Predicted effects of nanobody substitutions at a helical surface of a DUF3077 domain-containing protein

The target is a DUF3077 domain-containing protein from unclassified Candidatus Accumulibacter: MTTTATSFNYPSAAAPVYSIAEGASLGDLSDMLSARLAHLDAILAMTHGEAGEAFRTFRSDTQDTYLWGCRQLATECRELFEQVAARASHGTK
The starting binder is a nanobody (VHH) of 115 residues: QVQLVESGGGLVQAGGSLRLSCAASGFTFSILNAAWYRQAPGKEREWVAAIFEIIGRTKYADSVKGRFTISRDNAKNTVYLQMNSLKPEDTAVYYCYVASVGTYWGQGTQVTVSA

Modelled complex:
Amino acid sequence: MTTTATSFNYPSAAAPVYSIAEGASLGDLSDMLSARLAHLDAILAMTHGEAGEAFRTFRSDTQDTYLWGCRQLATECRELFEQVAARASHGTK
Amino acid sequence: QVQLVESGGGLVQAGGSLRLSCAASGFTFSILNAAWYRQAPGKEREWVAAIFEIIGRTKYADSVKGRFTISRDNAKNTVYLQMNSLKPEDTAVYYCYVASVGTYWGQGTQVTVSA
């Protein structure tokens, strides 16, 4: 974890720092998931292959912090997907 | 539909300046990361400049450092490349690469620098 603290905190304590709103609709959750996946895809695109040449010139700690942010987005996508899947399967909120 | 429109290329004398623009339309999100590439005849396409908006950083190839500046106008969804102190070696087709919702390449704009 980095001291930059501009990324999401993923709390391991008794209560999270933030959470998905209990009243969020299936449609809102699906839209957010789609947007987060698009965001993640976009920022990863310039980390590999020909498009990643510039990225590879950063110091290793910058690269690590950047990829940690990408990992946090992926975690958020997984949590959103779990909520979408649960609500779609059983009509739960 | 997503479109990238590149402009600002042309013929210029060595020592001169040009400003390339890459305007993105059809996007529902801001441009997050972008880069400029160039390809001279008979050569492989090479990276020139990149902007990583998420971390507020820019990077340049050694051959253009100090002469070229990449920038972005988020309100206009436009990426710029300011090219100063141009040299004949800068002659190439310049391509804009944009990462936003999906990834996109421009059609290219010719820059020709005469001695």
């Amino acid at each position: 974890m980095t001291t930059t603290a501009t990324s999401f905190n993923y709390p391991s304590a008794a209560a999270p720092v933030y959470s998905i709103a209990e009243g969020a609709s299936l449609g809102d959750l699906s839209d957010m998931l789609s947007a987060r996946l698009a965001h993640l895809d976009a920022i990863l695109a310039m980390t590999h292959g020909e498009a990643g040449e510039a990225f590879r010139t950063f110091r290793s700690d910058t690269q690590d912090t950047y990829l940690w942010g990408c990992r946090q987005l992926a975690t958020e996508c997984r949590e959103l997907f779990e909520q979408v899947a649960a609500r779609a399967s059983h009509g739960t909120k | 539909q997503v479109q990238l429109v590149e402009s600002g290329g042309g013929l210029v004398q060595a020592g001169g300046s040009l400003r390339l623009s890459c305007a993105a339309s059809g996007f529902t999100f801001s441009i997050l990361n972008a880069a400029w590439y160039r390809q001279a005849p008979g050569k492989e396409r090479e990276w020139v400049a990149a902007i990583f908006e998420i971390i507020g950083r820019t990077k340049y190839a050694d051959s253009v450092k100090g002469r070229f500046t990449i920038s972005r106008d988020n309100a206009k969804n436009t990426v710029y490349l300011q090219m100063n102190s141009l040299k004949p070696e800068d002659t190439a087709v310049y391509y804009c690469y944009v990462a936003s919702v999906g990834t996109y390449w421009g059609q290219g704009t010719q820059v020709t620098v005469s001695a």

Both chains are numbered sequentially from their first residue, so the nanobody numbers follow no antibody scheme. Every structure and every statement about binding here comes from computation; nothing has been measured in the laboratory, and whether any of these designs binds is unknown.

The site lies mainly on helices of the target, with Phe58 in a loop. One part is lined with small and apolar residues, including the target's Ala38, Ala42, Ile43 and Met46. Another is rich in aromatic rings: Phe55, Phe58 and Tyr66. Acidic residues, among them Asp41 and Glu50, add negative charge.

In the starting design, Phe52 in CDR2 sits against the target's Met46, Ala54, Phe55, Phe58 and Tyr66. Ile54 and Ile55 lie nearby, while Arg57 and Lys59 rest on the target's Phe58. In CDR1, Leu32 meets the target's His39, and Asn33 hydrogen-bonds to its Tyr66. Tyr97 in CDR3 covers the target's Met46 and Ala51. From the binder's framework, Arg45 forms a salt bridge with the target's Glu50, Tyr37 hydrogen-bonds to the backbone of that same residue, and Trp47 packs against Glu53, Ala54 and Thr57.

The first variant has phenylalanine in place of Ala34 in CDR1, and leucine in place of both Ser100 and Val101 in CDR3. Carrying these substitutions, the binder is predicted to attach to the target less firmly than the starting design. Leu101 gains a fuller contact with the target's Ala38, and Leu100 grazes Ala38, Asp41 and Ala42. However, the binder's unchanged Ala99 loses its packing on Ala42. The added bulk may disturb the fit of CDR3, although the contacts do not isolate a cause.

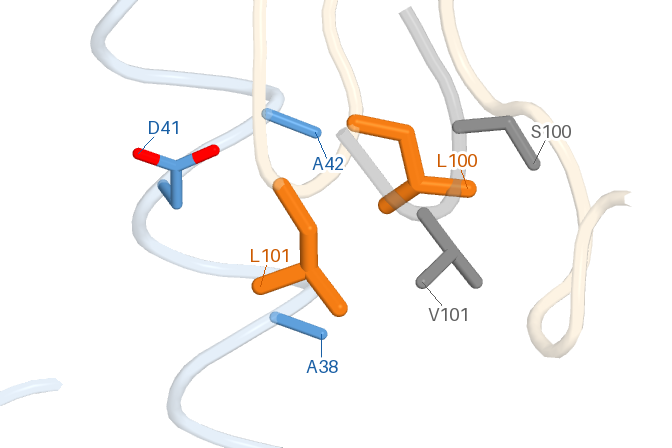
Leucine in place of Val101 and Ser100, with the old side chains in gray, the new ones in orange and the target's Ala38, Asp41 and Ala42 in blue; the old binder is laid onto the new pose. The close-ups each come from a single predicted structure, whose polar contacts are dashed; the discussion ignores those that don't recur across predictions.

The next variant combines serine in place of Ala34, valine in place of Lys59 and asparagine in place of Gly102. Its predicted affinity for the target decreases relative to the starting design, which stays the reference. Lys59, in CDR2, had used its side chain to hydrogen-bond to the backbone of the target's Thr57. Valine still packs on the target's Phe58 but has no polar group with which to replace that bond, a likely part of the loss. Tyr37 also loses its hydrogen bond to the Glu50 backbone, and Asn102 makes no steady contact.

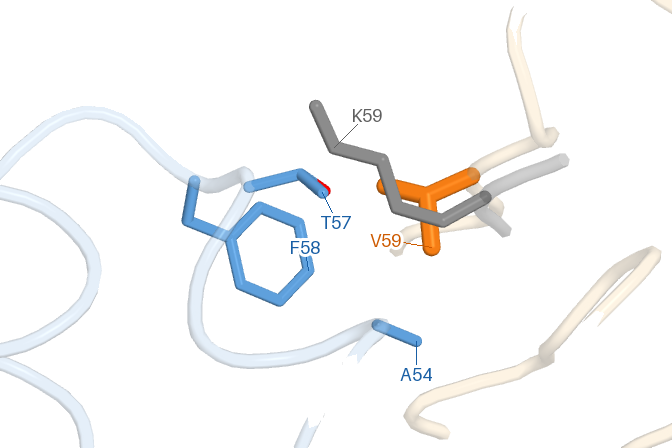
Valine in place of Lys59, with the target's Ala54, Thr57 and Phe58.

Another variant brings methionine in place of Phe29, tyrosine in place of Phe52 and isoleucine in place of Ser100. Binding is predicted to deteriorate severely versus the starting design. Before the change, Phe52 packs into the target's Met46, Ala54, Phe55, Phe58 and Tyr66, whereas Phe29 has no steady contact and Ser100 only grazes Ala38 and Ala42. The model cannot place this variant reliably, so no new contacts can be read. Tyrosine's added hydroxyl may suit this largely apolar pocket poorly, but the three substitutions are not separated.

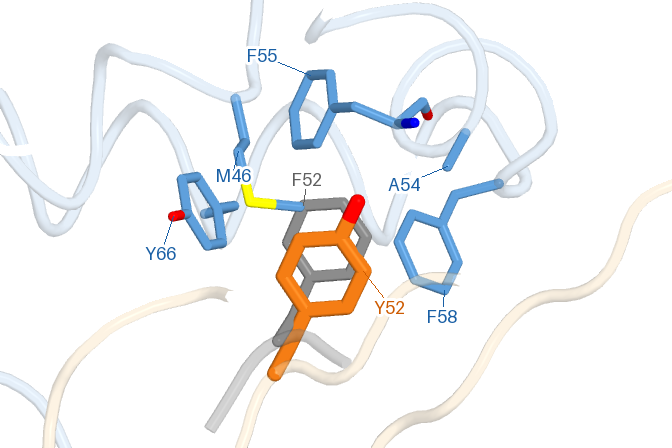
Tyrosine in place of Phe52, with the target's Met46, Ala54, Phe55, Phe58 and Tyr66; the variant is laid onto the earlier design's pose.

A further variant takes asparagine in place of Arg57, aspartate in place of Tyr97 and valine in place of Gly102. Incorporating them is predicted to reduce affinity greatly. Tyr97 had covered the target's Met46 and Ala51, Arg57 had rested on its Phe58, and Gly102 had lightly touched its Asp41. A charged aspartate is an unlikely partner for Met46 and Ala51, which may account for much of the drop. The new pose is too uncertain to confirm this.

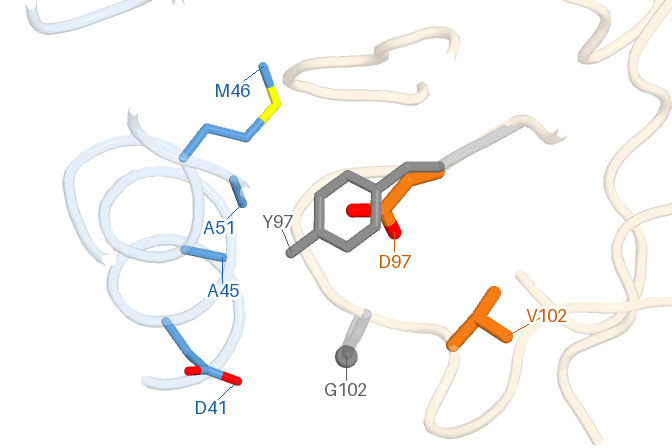
Aspartate in place of Tyr97 and valine in place of Gly102, with the target's Asp41, Ala45, Met46 and Ala51; the variant is laid onto the earlier design's pose.

The following variant has phenylalanine in place of Leu32, valine in place of Ile55 and glycine in place of Lys59. It seems, by prediction, to bind the target far less strongly than the starting design. Leu32 had met the target's His39, and Ile55 its Phe58 and Tyr66. Glycine removes the whole Lys59 side chain, and with it both the hydrogen bond to the Thr57 backbone and the cover over Phe58. That is a plausible contributor, though the variant has no dependable modelled pose and the other two substitutions may matter as well.

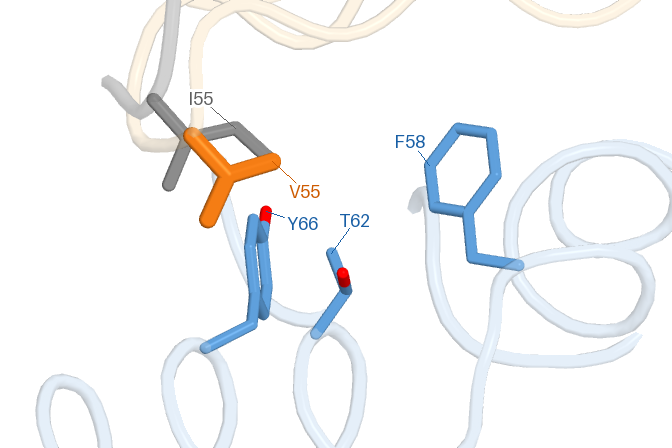
Valine in place of Ile55, with the target's Phe58, Thr62 and Tyr66.

The next variant carries proline in place of Phe29, tyrosine in place of Arg57 and glycine in place of Ser100. With these substitutions, the binder is expected to attach less firmly than the starting design. Phe29 had no steady contact to lose, Ser100 only grazed the target's Ala38 and Ala42, and Arg57 packed on its Phe58. An aromatic tyrosine might seem a natural neighbor for Phe58, yet the set as a whole is unfavorable. With no trustworthy pose, the contacts leave the reason open.

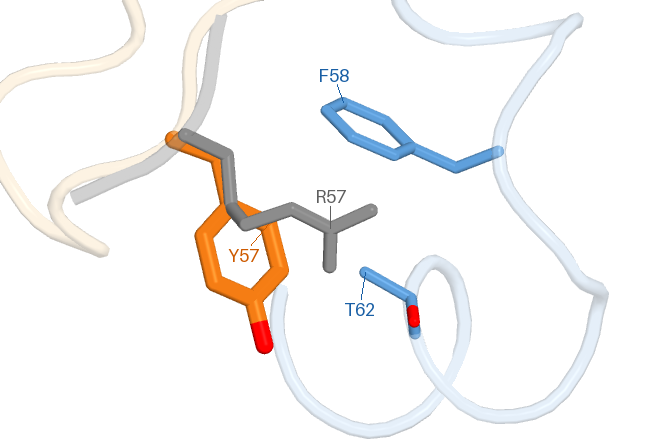
Tyrosine in place of Arg57, with the target's Phe58 and Thr62.

Another variant pairs tyrosine in place of Lys59 with glutamate in place of Ser100. Its predicted affinity falls far below that of the starting design. The first substitution gives up the lysine that hydrogen-bonds to the backbone of the target's Thr57. The second puts a negative charge where serine had lightly touched Ala38 and Ala42, in a region that also contains the target's acidic Asp41. Charge repulsion may therefore contribute, but the variant's placement is unreliable and the two effects cannot be divided.

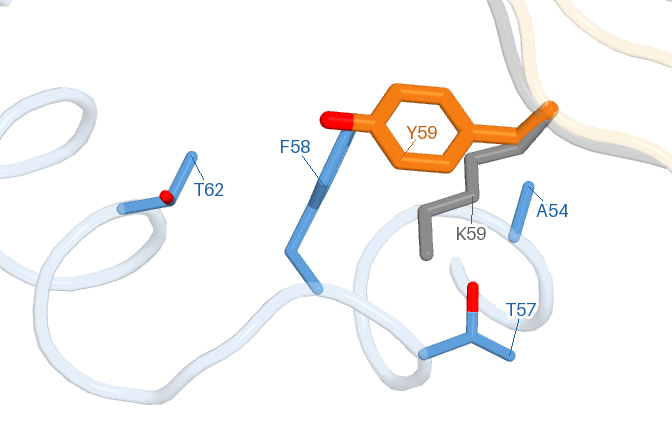
Tyrosine in place of Lys59, with the target's Ala54, Thr57, Phe58 and Thr62; the variant is laid onto the earlier design's pose.

The next variant has asparagine in place of Phe29 and methionine in place of Phe52. Binding is predicted to deteriorate markedly versus the starting design. Phe29 has no steady contact beforehand, while Phe52 touches five target residues, three of them aromatic. Methionine is apolar but lacks a ring, so it may be a weaker match for Phe55, Phe58 and Tyr66. The absence of a confident model keeps this an inference.

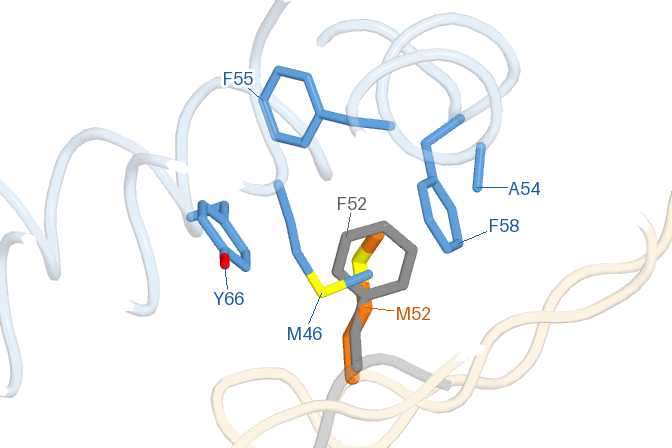
Methionine in place of Phe52, with the target's Met46, Ala54, Phe55, Phe58 and Tyr66.

A CDR3 variant combines phenylalanine in place of Tyr97, glycine in place of Ala99 and methionine in place of Ser100. Incorporating all three is predicted to boost affinity, and this becomes the best design so far. Phe97 keeps the contacts with the target's Met46 and Ala51 and adds Ala45. Gly99 and Met100 touch the target only lightly, and the framework's Trp105 gains packing on Glu50. The extra apolar contact at position 97 may help, but no single substitution can be credited.

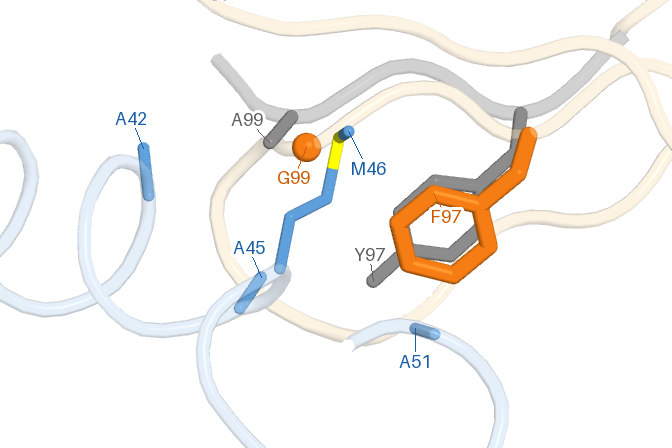
Phenylalanine in place of Tyr97 and glycine in place of Ala99, with the target's Ala42, Ala45, Met46 and Ala51.

From that design, the next variant takes proline in place of Leu32, tyrosine in place of Phe97 and phenylalanine in place of Val101. It seems to bind more strongly than the best design so far, again by prediction, and its substitutions are carried forward. Pro32 packs on the target's Ala42 and Ile43, which leucine had only grazed. Tyr97 gives up Ala45 but holds Met46 and Ala51. Phe101 reaches Leu37, Ala38 and Asp41, and its backbone hydrogen-bonds to Asp41. Phe29 and Met100 also gain packing. The larger apolar surface at position 101 is a likely contributor, not a proven one.

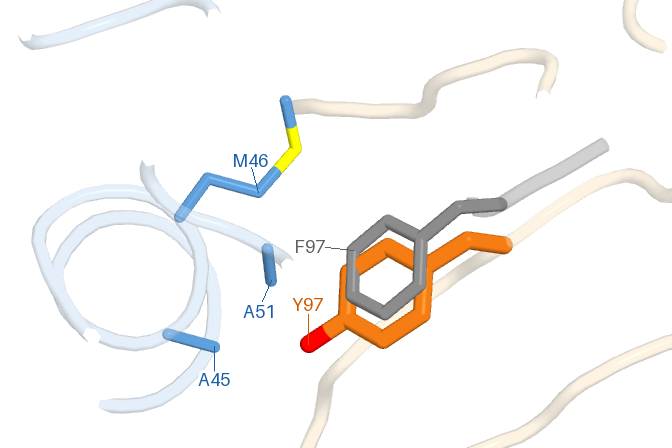
Tyrosine in place of Phe97, with the target's Ala45, Met46 and Ala51.

The next variant returns leucine in place of Pro32 and alanine in place of Gly99, and adds leucine in place of Arg57. Carrying these, the binder is predicted to attach much less firmly than the best design so far. Pro32 had packed on the target's Ala42 and Ile43, Gly99 had lightly touched Ala42 and Ala45, and Arg57 had covered Phe58. Alanine's extra bulk may crowd CDR3 in its present arrangement. No reliable pose is available to test that, or to separate the three changes.

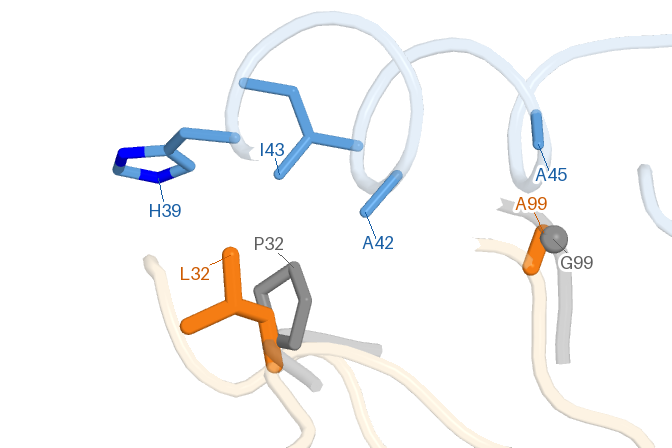
Leucine in place of Pro32 and alanine in place of Gly99, with the target's His39, Ala42, Ile43 and Ala45.

Another variant has histidine in place of Phe29, tyrosine in place of Phe52 and methionine in place of Phe101. Its predicted affinity drops steeply against the best design so far. All three phenylalanines are now in contact: Phe29 with the target's Ser34, Ala35 and Ala38, Phe52 with its aromatic group, and Phe101 with Leu37, Ala38 and Asp41. Replacing them together with more polar or non-aromatic side chains plausibly weakens the apolar contact, though the model offers no firm new pose.

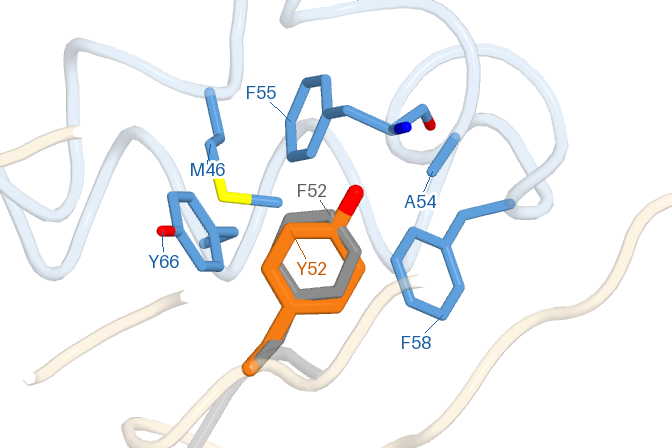
Tyrosine in place of Phe52, with the target's Met46, Ala54, Phe55, Phe58 and Tyr66; the variant is laid onto the earlier design's pose.

The next variant carries alanine in place of Arg57, serine in place of Met100 and isoleucine in place of Phe101. Binding is predicted to deteriorate versus the best design so far. Ala57 still packs on the target's Phe58. Ser100 only brushes Asp41 and Ala42, and Ile101 keeps its backbone hydrogen bond to Asp41 but loses the packing on Leu37, Ala38 and Asp41. Phe29 and Phe52 each lose some contact too. Reduced apolar surface in CDR3 is the likeliest reason.

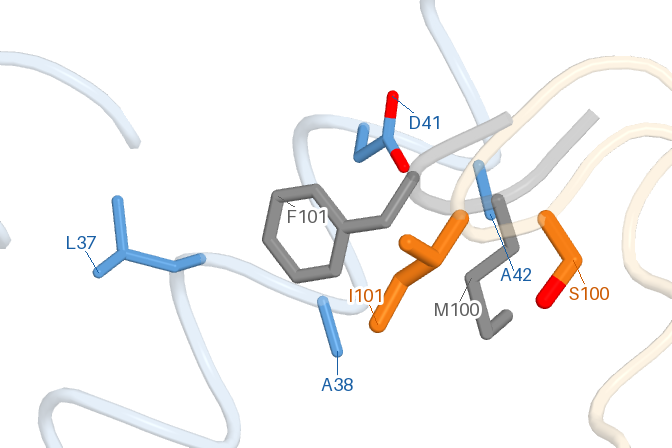
Isoleucine in place of Phe101 and serine in place of Met100, with the target's Leu37, Ala38, Asp41 and Ala42.

A variant with tyrosine in place of Phe52, tryptophan in place of Phe101 and serine in place of Gly102 follows. Incorporating these is predicted to reduce affinity strongly. Phe52 and Phe101 are both well packed beforehand, and Gly102 lightly touches the target's Asp41. Tryptophan is aromatic but larger than phenylalanine, so it may not fit the same space. The pose is unresolved, and the tyrosine could equally be responsible.

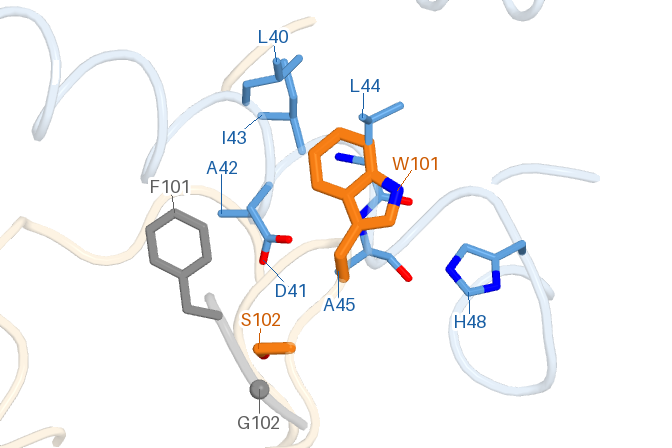
Tryptophan in place of Phe101 and serine in place of Gly102, with the target's Leu40, Asp41, Ala42, Ile43, Leu44, Ala45 and His48; the variant is laid onto the earlier design's pose.

The next variant combines valine in place of Ala34, tyrosine in place of Ile54 and leucine in place of Tyr97. It seems to bind far less strongly than the best design so far, according to the prediction. Ile54 had packed on the target's Ile43 and Tyr66, and Tyr97 on its Met46 and Ala51; Ala34 had only grazed Met46. Tyrosine may be too bulky at position 54, and leucine lacks the ring present at position 97. Neither idea can be checked without a dependable pose.

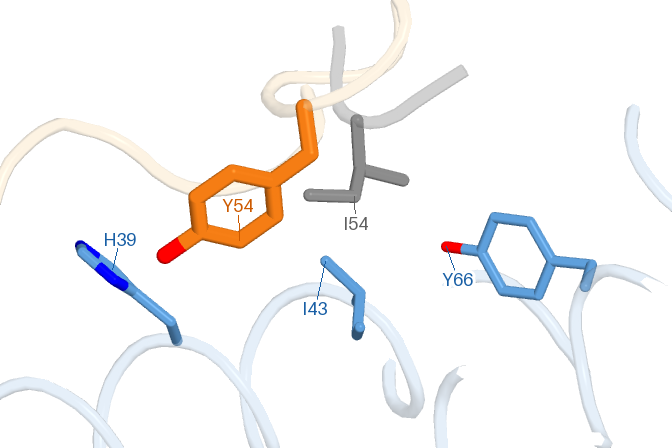
Tyrosine in place of Ile54, with the target's His39, Ile43 and Tyr66; the variant is laid onto the earlier design's pose.

Another variant has glycine in place of Phe52, alanine in place of Gly99 and serine in place of Met100. Carrying them, the binder is expected to attach far less firmly than the best design so far. Glycine strips away the side chain that had covered the target's Met46, Ala54, Phe55, Phe58 and Tyr66, and serine is smaller and more polar than the methionine that had packed on Ala38 and Ala42. Lost apolar contact is a reasonable inference, although the modelled placement is not reliable.

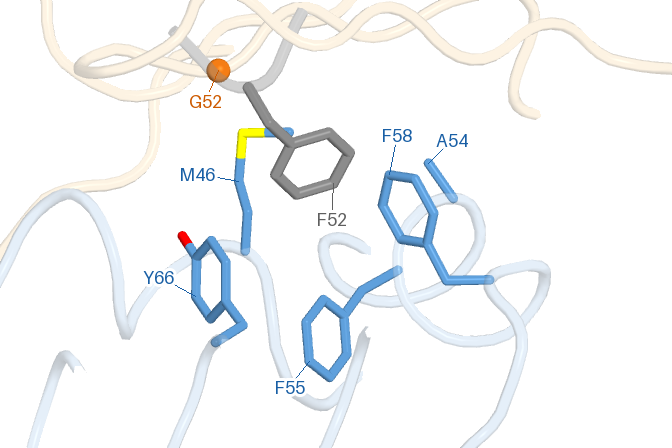
Glycine in place of Phe52, with the target's Met46, Ala54, Phe55, Phe58 and Tyr66; the variant is laid onto the earlier design's pose.

The next variant pairs valine in place of Ile54 with alanine in place of Arg57. Its predicted affinity increases relative to the best design so far, and both substitutions are kept. Val54 still packs on the target's Ile43 and Tyr66, and Ala57 still packs on its Phe58. The smaller side chains therefore preserve the listed contacts, but those contacts do not explain the gain or show which substitution supplies it.

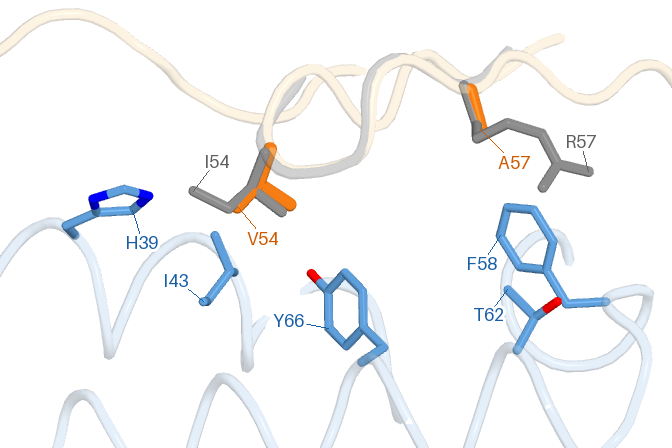
Valine in place of Ile54 and alanine in place of Arg57, with the target's His39, Ile43, Phe58, Thr62 and Tyr66.

This last variant is the overall best design, predicted to bind far better than the starting one, with moderate confidence in its modelled interface. It differs from the start by Pro32, Val54, Ala57, Gly99, Met100 and Phe101: QVQLVESGGGLVQAGGSLRLSCAASGFTFSIPNAAWYRQAPGKEREWVAAIFEVIGATKYADSVKGRFTISRDNAKNTVYLQMNSLKPEDTAVYYCYVGMFGTYWGQGTQVTVSA

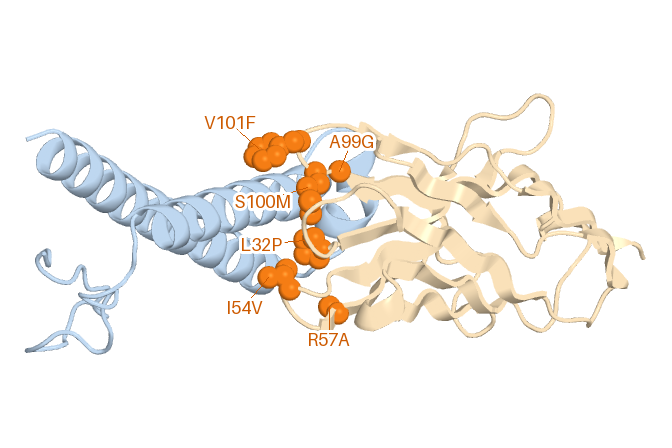
The whole final complex, with the target in pale blue, the binder in pale orange and the side chains that differ from the start as orange spheres.

Taken together, the predictions favor a binder that presents apolar and aromatic side chains to this helical surface, with a few well-placed polar contacts at its edge. Position 52 is best left as phenylalanine, facing the target's Met46, Phe55, Phe58 and Tyr66: every variant with tyrosine, methionine or glycine there falls sharply, though always alongside other substitutions. Position 97 favors an aromatic ring over Met46 and Ala51. Tyrosine and phenylalanine both appear in improved designs, while the sets containing aspartate or leucine do poorly.

In the rest of CDR3, phenylalanine at position 101 and methionine at position 100 accompany the gains, with glycine between them and Tyr97. Smaller, larger or charged replacements tried at these positions appear only in weaker sets. Proline at position 32 and a compact apolar residue at position 54 suit the area around the target's Ile43. Alanine is tolerated at position 57, but it appears in one weaker set and one stronger one, so its own effect remains unsettled.

Lys59 is worth keeping for its hydrogen bond to the Thr57 backbone, since all three replacements come with losses. The framework's Arg45 and Tyr37, which engage the target's Glu50, are never varied; their contacts argue for retaining them, but their importance is untested. The main things to avoid are negative charge in CDR3 near the target's Asp41 and apolar patch, loss of the ring at position 52, and added bulk at position 54. Because most substitutions are tried in groups, these remain predicted preferences rather than separate, proven effects.